The target is a DUF3224 domain-containing protein from a Chloroflexota bacterium: MTSTTWHASGEVIEREELLDGRCQVVLDGESDGSGDGAAGVVFAVSLVWLLGREGAIPLSEGYVTVADDAGELNASLDTGAVEASEETGAAAVRARFAVDAAEGELAGFSQLSGDAVGGARVTCDIEVGMESWSGELRLEEIE

The starting design is a minibinder of 92 residues: KKKKRIFFFFFSHKEKDGDNEVVYIVVKAAVREYDDDDGDVTVKLMSIRKKVTIDKNGNVDVDVVEVDVEDEEVYPLMQLLFSLSLSSLLSQ

Co-folded model of the target and the binder:
């Protein structure tokens, strides 16, 4: 019943073409406080998808870590896709991650640890440019 | 005066080499440092990449393909994660 939305931005700290034709991007960023979530929340995001396809490309792997001074969570891809934006040329990423592990009281979510971990998800709606990224991440408990 | 956060993640990819199964296991760490004095944030990405070859008899060979790690605290943790990933792969 509890959810938090962060508006975040940051840098693309890696772009790597893998041997099987997929690419990996790694993102680092921080919330700015303009959503209902606090500023200063840190995000690390890893995304993998197949190069050379048009349209919406399914993500093949994904991980997100969300951390503040009170806690941390790690989530892995449930489903998601990447699509090139015609207007900006950036990659539009929309994805849902299932929380795998949590520690402490991230954003006041004291009950994410233990058995409740599988009852939470992170969703993102972000744009990833060549050097920077920005968008929205949302943590919510699944009833 | 610096705060340090370390984020770990990993992935693998498989290929065939004749009768052998080849799996590349990659462990990465993003090390974020925040300098409280001037508000600067730096992020370094470190990686270990290993090639795991499993022959038709189940024999396992591990070759180190790349080690790009500049942090003595991070390196043993990355090696631990590799060991866990390898164990998970072999238990399938």
């Amino acid at each position: 019943m509890t959810s938090t939305t962060w508006h975040a931005s940051g840098e693309v700290i890696e772009r790597e073409e893998l041997l099987d034709g997929r690419c990996q991007v790694v993102l680092d960023g921080e919330s700015d406080g303009s959503g209902d979530g606090a500023a200063g929340v840190v995000f690390a995001v890893s995304l993998v998808w197949l190069l050379g396809r048009e349209g919406a490309i399914p993500l093949s792997e994904g991980y997100v870590t969300v951390a503040d001074d009170a806690g941390e969570l790690n989530a892995s891809l449930d489903t998601g896709a990447v699509e090139a934006s015609e207007e900006t040329g950036a990659a539009a990423v929309r994805a849902r991650f299932a929380v795998d592990a949590a520690e402490g009281e991230l954003a006041g979510f004291s009950q994410l640890s233990g058995d409740a971990v599988g009852g939470a998800r992170v969703t993102c709606d972000i744009e990833v440019g060549m050097e920077s990224w920005s968008g929205e991440l949302r943590l919510e408990e699944i009833e | 005066k610096k705060k340090k956060r370390i984020f770990f993640f990993f992935f693998s990819h498989k290929e065939k080499d004749g009768d052998n199964e080849v799996v590349y296991i990659v462990v990465k760490a993003a090390v974020r440092e925040y300098d409280d004095d001037d508000g600067d944030v730096t992020v370094k990405l470190m990686s270990i990449r290993k090639k795991v070859t499993i022959d038709k008899n189940g024999n396992v060979d591990v070759d180190v393909v790349e080690v790009d790690v500049e942090d003595e605290e991070v390196y043993p943790l990355m090696q631990l994660l590799f060991s866990l990933s390898l164990s998970s792969l072999l238990s399938q």

The site lies mostly on the target's β-strands. It combines nonpolar side chains, including I13, L18, V26, V42 and A44, with many acidic ones, including E14, E16, D28 and E30. Loops contribute L19, D20 and D69.

The binder meets this surface with three strands. On the first, F7, F9 and F11 lie across the target's sheet, K3 and R5 pair with target D69, and H13 rests against target L19 and D20. The second and third present the basic residues K28, R32 and R49 to the target's carboxylates, while Y24, V43 and L45 add packing. All structures and effects described here come from a structure prediction model, and real binding may differ.

Each round applies one or more substitutions to the incumbent, the best design so far, and compares the result with it. Substitutions always refer to the binder.

Round 1 tests R32Y, and predicted affinity is far lower. In the starting design, this second-strand arginine forms salt bridges with target D28 and E30 and lies against target V42. The model cannot place the tyrosine variant reliably, so its contacts are unknown. A plausible explanation is that a rigid, neutral ring cannot replace a flexible cation beside the carboxylates. The starting design remains the incumbent.

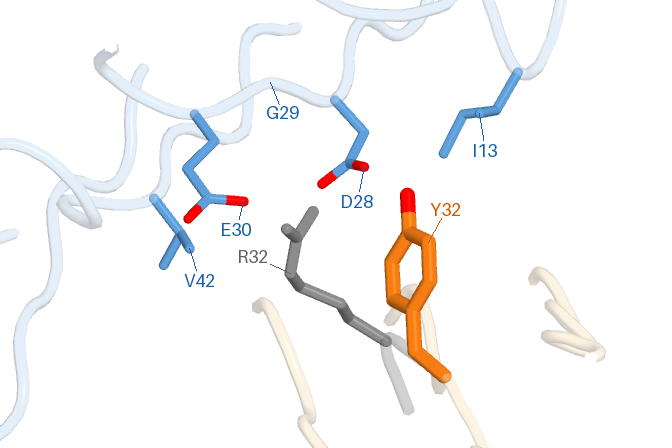
R32Y is shown with the old side chain in gray, the new one in orange, and target I13, D28, G29, E30 and V42 in blue. Here and below, any dashes link polar atoms that lie close in one sampled model; a bond that most other predictions lack is treated as absent in the text.

In round 2, V43T ranks lower and is set aside. The valine, on the third strand, touches target I13 and D28, whereas the threonine variant yields no dependable binding arrangement. Threonine has nearly the shape of valine but exchanges a methyl group for a hydroxyl, which suggests that nonpolar character matters next to target I13.

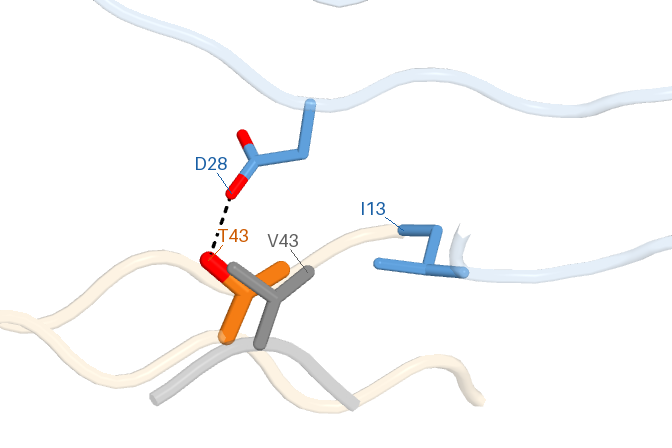
V43T is shown with target I13 and D28.

Round 3 introduces H13Y, which is predicted to bind far better. The histidine contacts target L19 and D20, and the tyrosine lies against target L18 and L19. Its larger, more hydrophobic ring probably makes a better cover for these adjacent leucines, where the target's strand gives way to a loop. The H13Y variant becomes the incumbent.

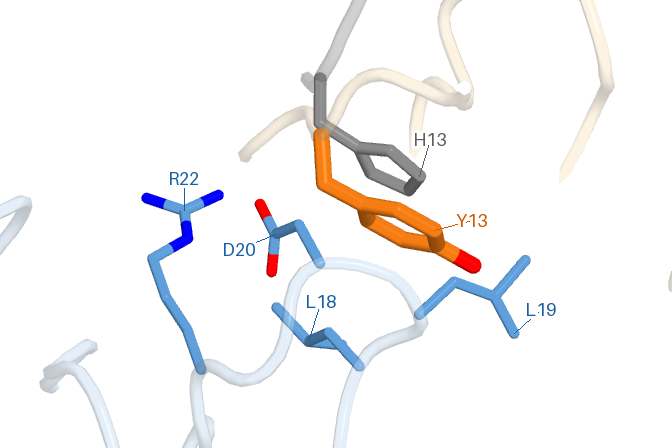
H13Y is shown beside target L18, L19, D20 and R22.

With A30L in round 4, the modelled interface improves. Alanine on the second strand only grazes target I13, but leucine is long enough to settle against both I13 and D28 of the target. Elsewhere, binder F9 gains contact with target V45 and Y63, and binder R32 adds packing against target E30. The leucine appears to fill spare room between the proteins and may help its neighbors seat more closely. A30L is carried forward with H13Y.

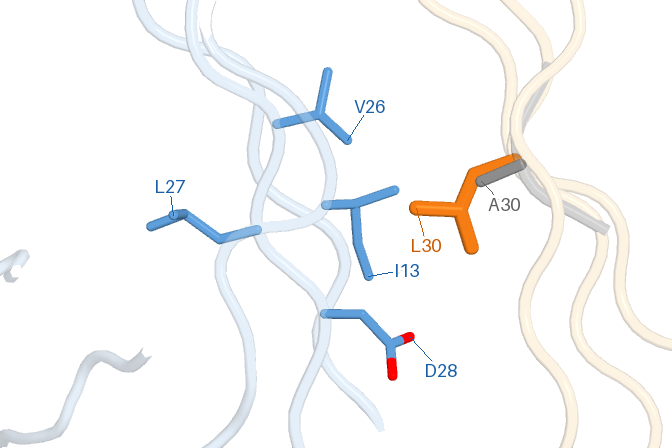
A30L is shown with target I13, V26, L27 and D28.

Round 5 makes the substitution R32K, and the variant is predicted to bind worse. Lysine keeps the salt bridge to target D28 and the contact with target V42, but no longer engages target E30. Binder F7 also loses target V42, and binder V43 loses target D28. Positive charge alone seems insufficient, probably because arginine's broad guanidinium group spans neighboring carboxylates more readily than lysine's compact ammonium group. R32 stays.

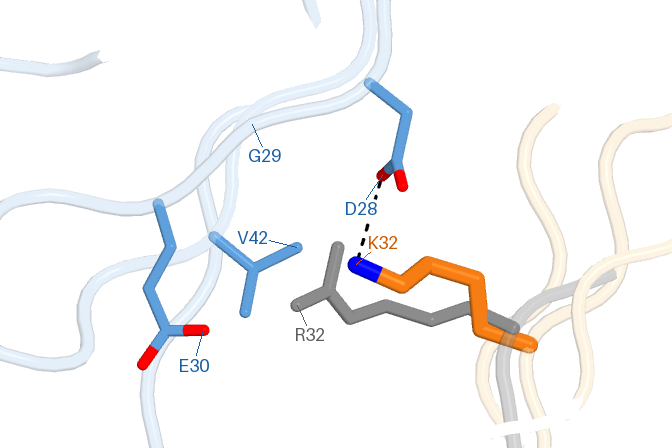
R32K is shown with target D28, G29, E30 and V42.

F11I, in round 6, is predicted to be tolerated, ranking about level with the incumbent. Isoleucine preserves the phenylalanine's contacts with target L18 and Q24 and also reaches target V48, while binder L45 loses touch with target V26. A substantial hydrophobic side chain seems to suffice here, whether aromatic or aliphatic. With no clear gain, the incumbent keeps F11.

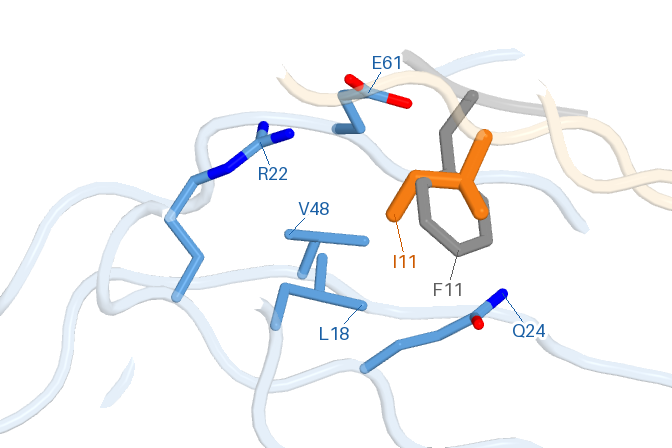
F11I is shown among target L18, R22, Q24, V48 and E61.

Round 7 tests Y13D, and the modelled interface deteriorates sharply. In the incumbent, the tyrosine now spans target L18, L19 and D20. Aspartate still touches target L19 and forms a hydrogen bond to its backbone, but it gives up L18 and brings a negative charge close to D20. Binder K28 also stops packing against target Q24. Lost nonpolar coverage and charge repulsion probably outweigh the new hydrogen bond, and the substitution is rejected.

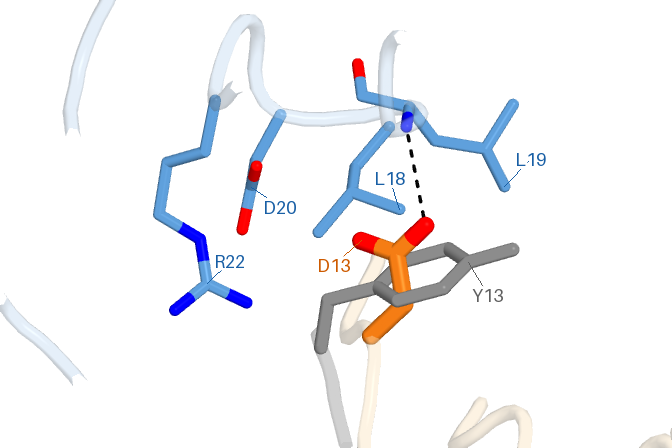
Y13D is shown beside target L18, L19, D20 and R22.

Round 8 combines Y13F/R32S, and the pair ranks far lower. Phenylalanine touches the same target residues as tyrosine, namely L18, L19 and D20. Serine keeps none of the arginine's interactions with target D28, E30 and V42, and binder V43 parts from target I13 and D28. These losses make R32S the likelier cause, although neither substitution is tested alone. The incumbent is unchanged.

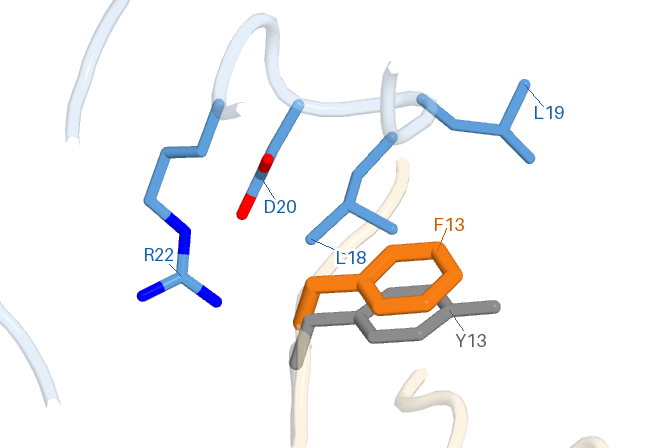
The Y13F substitution is shown with target L18, L19, D20 and R22.

In round 9, S47K/I48L is predicted to be advantageous. Both positions lie on the third strand. The serine has no lasting contact with the target, whereas the lysine forms a salt bridge with target E14. Position 48 makes no persistent contact as either isoleucine or leucine, and binder L45 loses target V26. The added charge pair is an attractive explanation, but the gain can be assigned only to the two substitutions together. Both enter the incumbent.

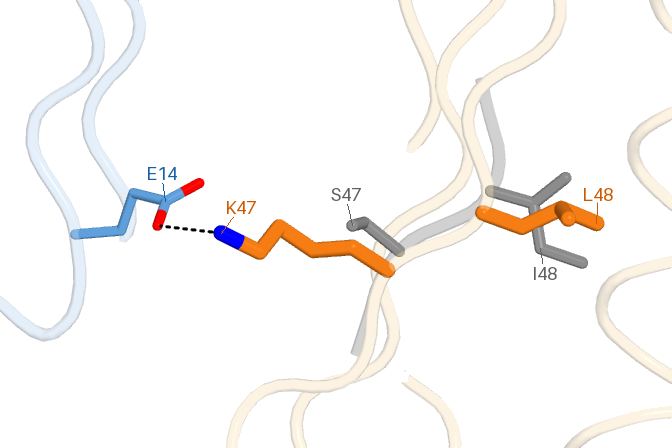
S47K/I48L is shown with target E14.

Round 10 examines R49Y, for which predicted affinity is much lower. The third-strand arginine forms a salt bridge with target E16. Tyrosine lies against the same glutamate and hydrogen-bonds to it, but offers no opposing charge. A backbone hydrogen bond appears between binder F10 and target Y63, while that between binder S12 and target R22 disappears, as does the contact of binder L45 with target I13. A neutral hydrogen bond seems a poor exchange for an ion pair on this acidic patch, and R49 is retained.

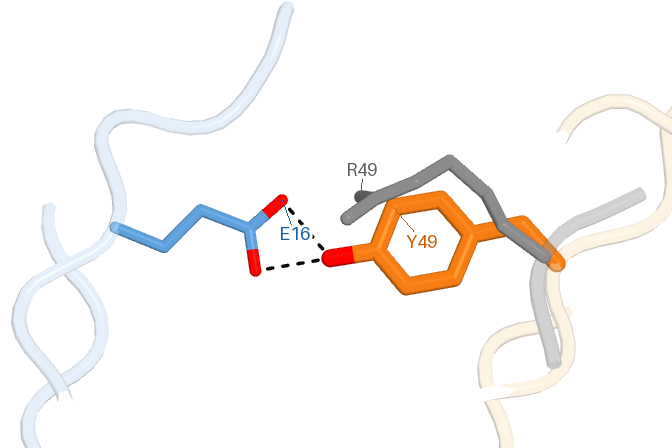
R49Y is shown with target E16.

The substitution in round 11, F10V, ranks higher. This first-strand position is marginal to the interface: phenylalanine only brushes target E61, and valine only brushes target E61 and Y63. Farther away, binder R32 gains packing against target D28. The local contacts do not explain the improvement, though valine's preference for β-strands may play a part. F10V joins the incumbent.

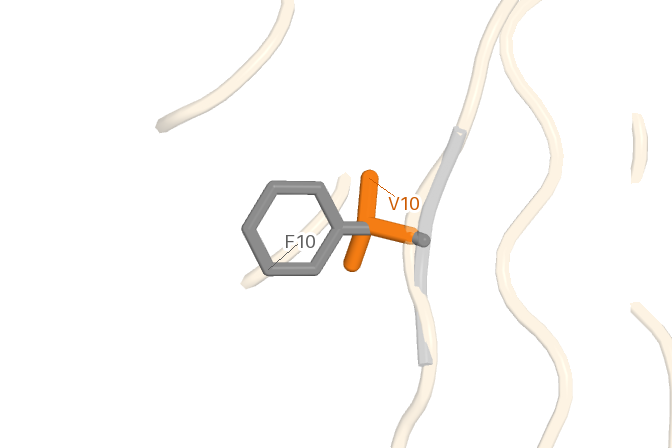
F10V is shown with no target residue near enough to be drawn.

Round 12 restores the original histidine with Y13H, and the variant is predicted to bind far worse. Histidine touches target L18 and L19 but lacks the tyrosine's contact with target D20. Packing is also lost between binder R5 and target A67, binder K28 and target E14, and binder L30 and target V26. The result agrees with round 3 and refines its lesson. Since histidine can also reach the leucines, the tyrosine's advantage probably lies in how well its larger ring covers them. Y13 stays.

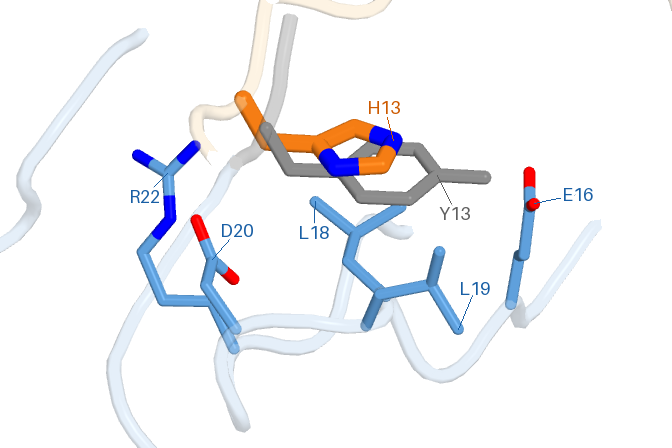
Y13H is shown with target E16, L18, L19, D20 and R22.

In round 13, K28L is predicted to be severely damaging. From the second strand, the lysine forms salt bridges with target E14 and E16, hydrogen-bonds to target Q24, and lies against E14 and Q24. Leucine finds no stable partner. The binder shifts on the target, and its R5, F9 and R32 lose packing against target A67, V26 and D28, respectively. The lysine's polar network thus appears to help position the whole binder, and K28 is kept.

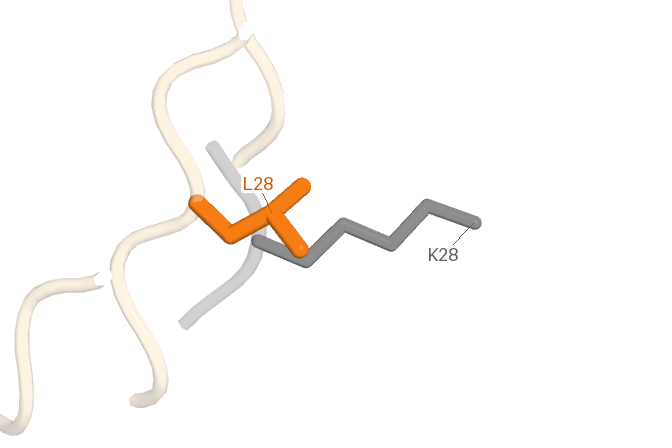
K28L is shown with the old binder overlaid on the new pose and no target residue close enough to be drawn.

Round 14 tests F9L, and predicted affinity is lower. The first-strand phenylalanine covers target V26, A44, V45, S46 and Y63, of which leucine retains only V26 and S46. Binder E15 gains contact with target L19, but binder R5 loses its salt bridge to target D69, and binder F7 and K28 lose packing against target V42 and Q24, respectively. This broad patch seems to suit a flat ring better than a smaller, branched side chain. The incumbent keeps F9.

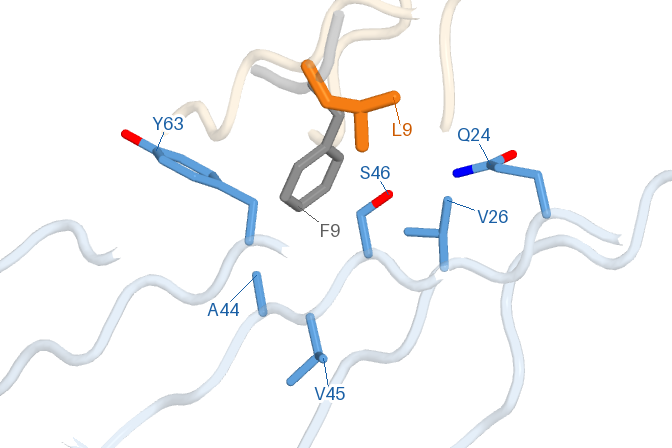
F9L is shown among target Q24, V26, A44, V45, S46 and Y63.

With R32Q in round 15, the design ranks far lower and is discarded. The incumbent's arginine lies against target D28, E30 and V42 and pairs with the acidic side chains. The glutamine variant's placement is too uncertain for its contacts to be read. Glutamine is fairly long and can donate hydrogen bonds, so the result suggests that these properties cannot make up for the missing guanidinium charge.

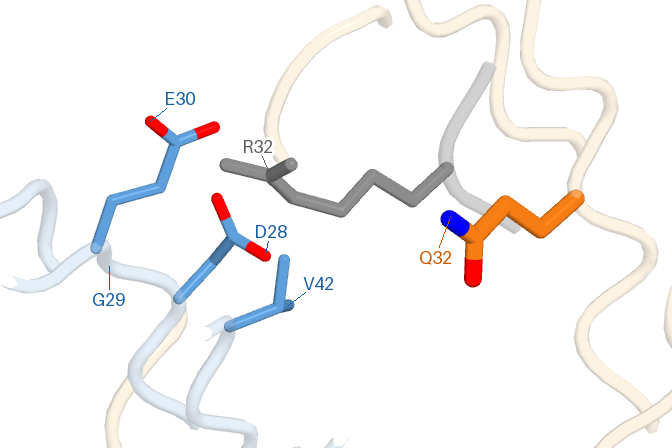
R32Q is shown overlaid on the earlier design's pose, with target D28, G29, E30 and V42.

Round 16 introduces K47H, which leaves predicted affinity about the same. Histidine replaces the salt bridge to target E14 with a hydrogen bond and packing against that residue. Binder L45 regains target V26, while binder K28 loses packing against target E14 and binder L30 loses target V26. Position 47 apparently accepts more than one kind of polar interaction, which is further reason not to credit round 9 to charge alone. The incumbent retains K47.

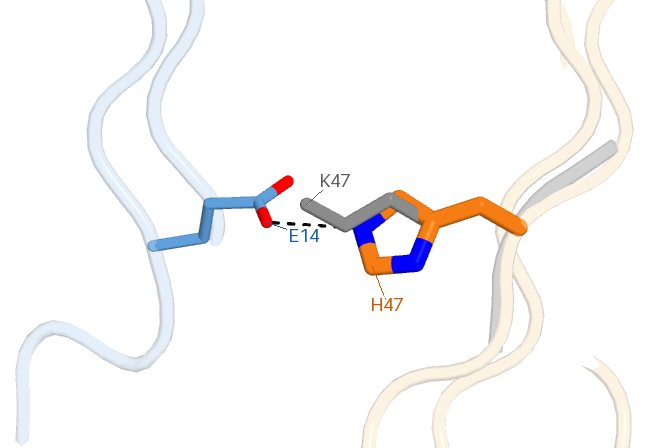
K47H is shown with target E14.

In round 17, S85F is predicted to be tolerated, with no clear change in rank. The position lies in the binder's helix, and neither side chain engages the target consistently. Binder R5 merely trades packing against target A67 for packing against target D68. Added hydrophobic bulk presumably offers little where it has no partner, and the substitution is not adopted.

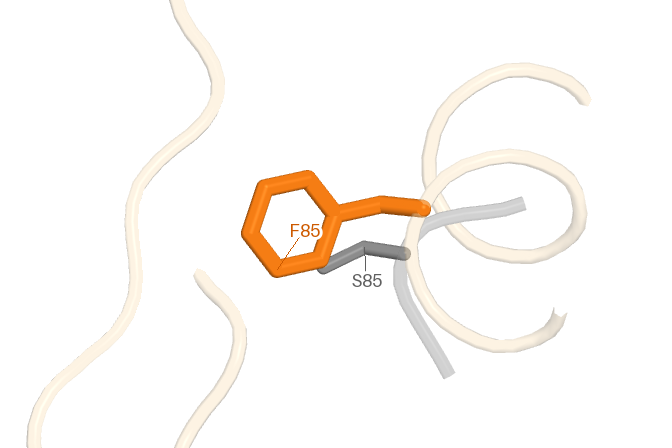
S85F is shown with no target residue within drawing distance.

The best design overall carries F10V/H13Y/A30L/S47K/I48L. It is predicted to bind far better than the starting design, and its interface is modelled with confidence.

Its sequence is: KKKKRIFFFVFSYKEKDGDNEVVYIVVKALVREYDDDDGDVTVKLMKLRKKVTIDKNGNVDVDVVEVDVEDEEVYPLMQLLFSLSLSSLLSQ

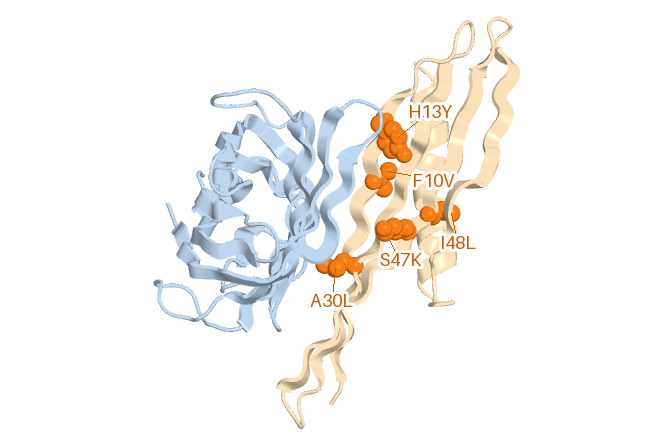
The whole final complex is shown with the target in pale blue, the binder in pale orange, and side chains that differ from the start as orange spheres.

Against this target, the predictions favor binder strands that combine close nonpolar packing with well-placed positive charges. Binder R32 serves target D28 and E30, with lysine ranking lower and the neutral replacements tried ranking far lower. Binder K28 serves target E14, E16 and Q24, and binder R49 also pairs with target E16. Position 47 is more permissive, meeting target E14 about equally well as lysine or histidine.

For packing, the predictions favor tyrosine at binder position 13 over target L18 and L19, phenylalanine at 9 across the patch around target V26, and leucine at 30 and valine at 43 beside target I13. Position 11 accepts phenylalanine or isoleucine, and position 10 does better with valine than phenylalanine despite little direct contact. Binder K3, R5, F7, Y24, L45 and the backbone of S12 complete the modelled interface, although their preferences are untested.

The changes to avoid, on these predictions, are removing the binder's positive charge at 28, 32 or 49, placing an acid near target D20, and using smaller or more polar side chains at 9, 13, 30 or 43.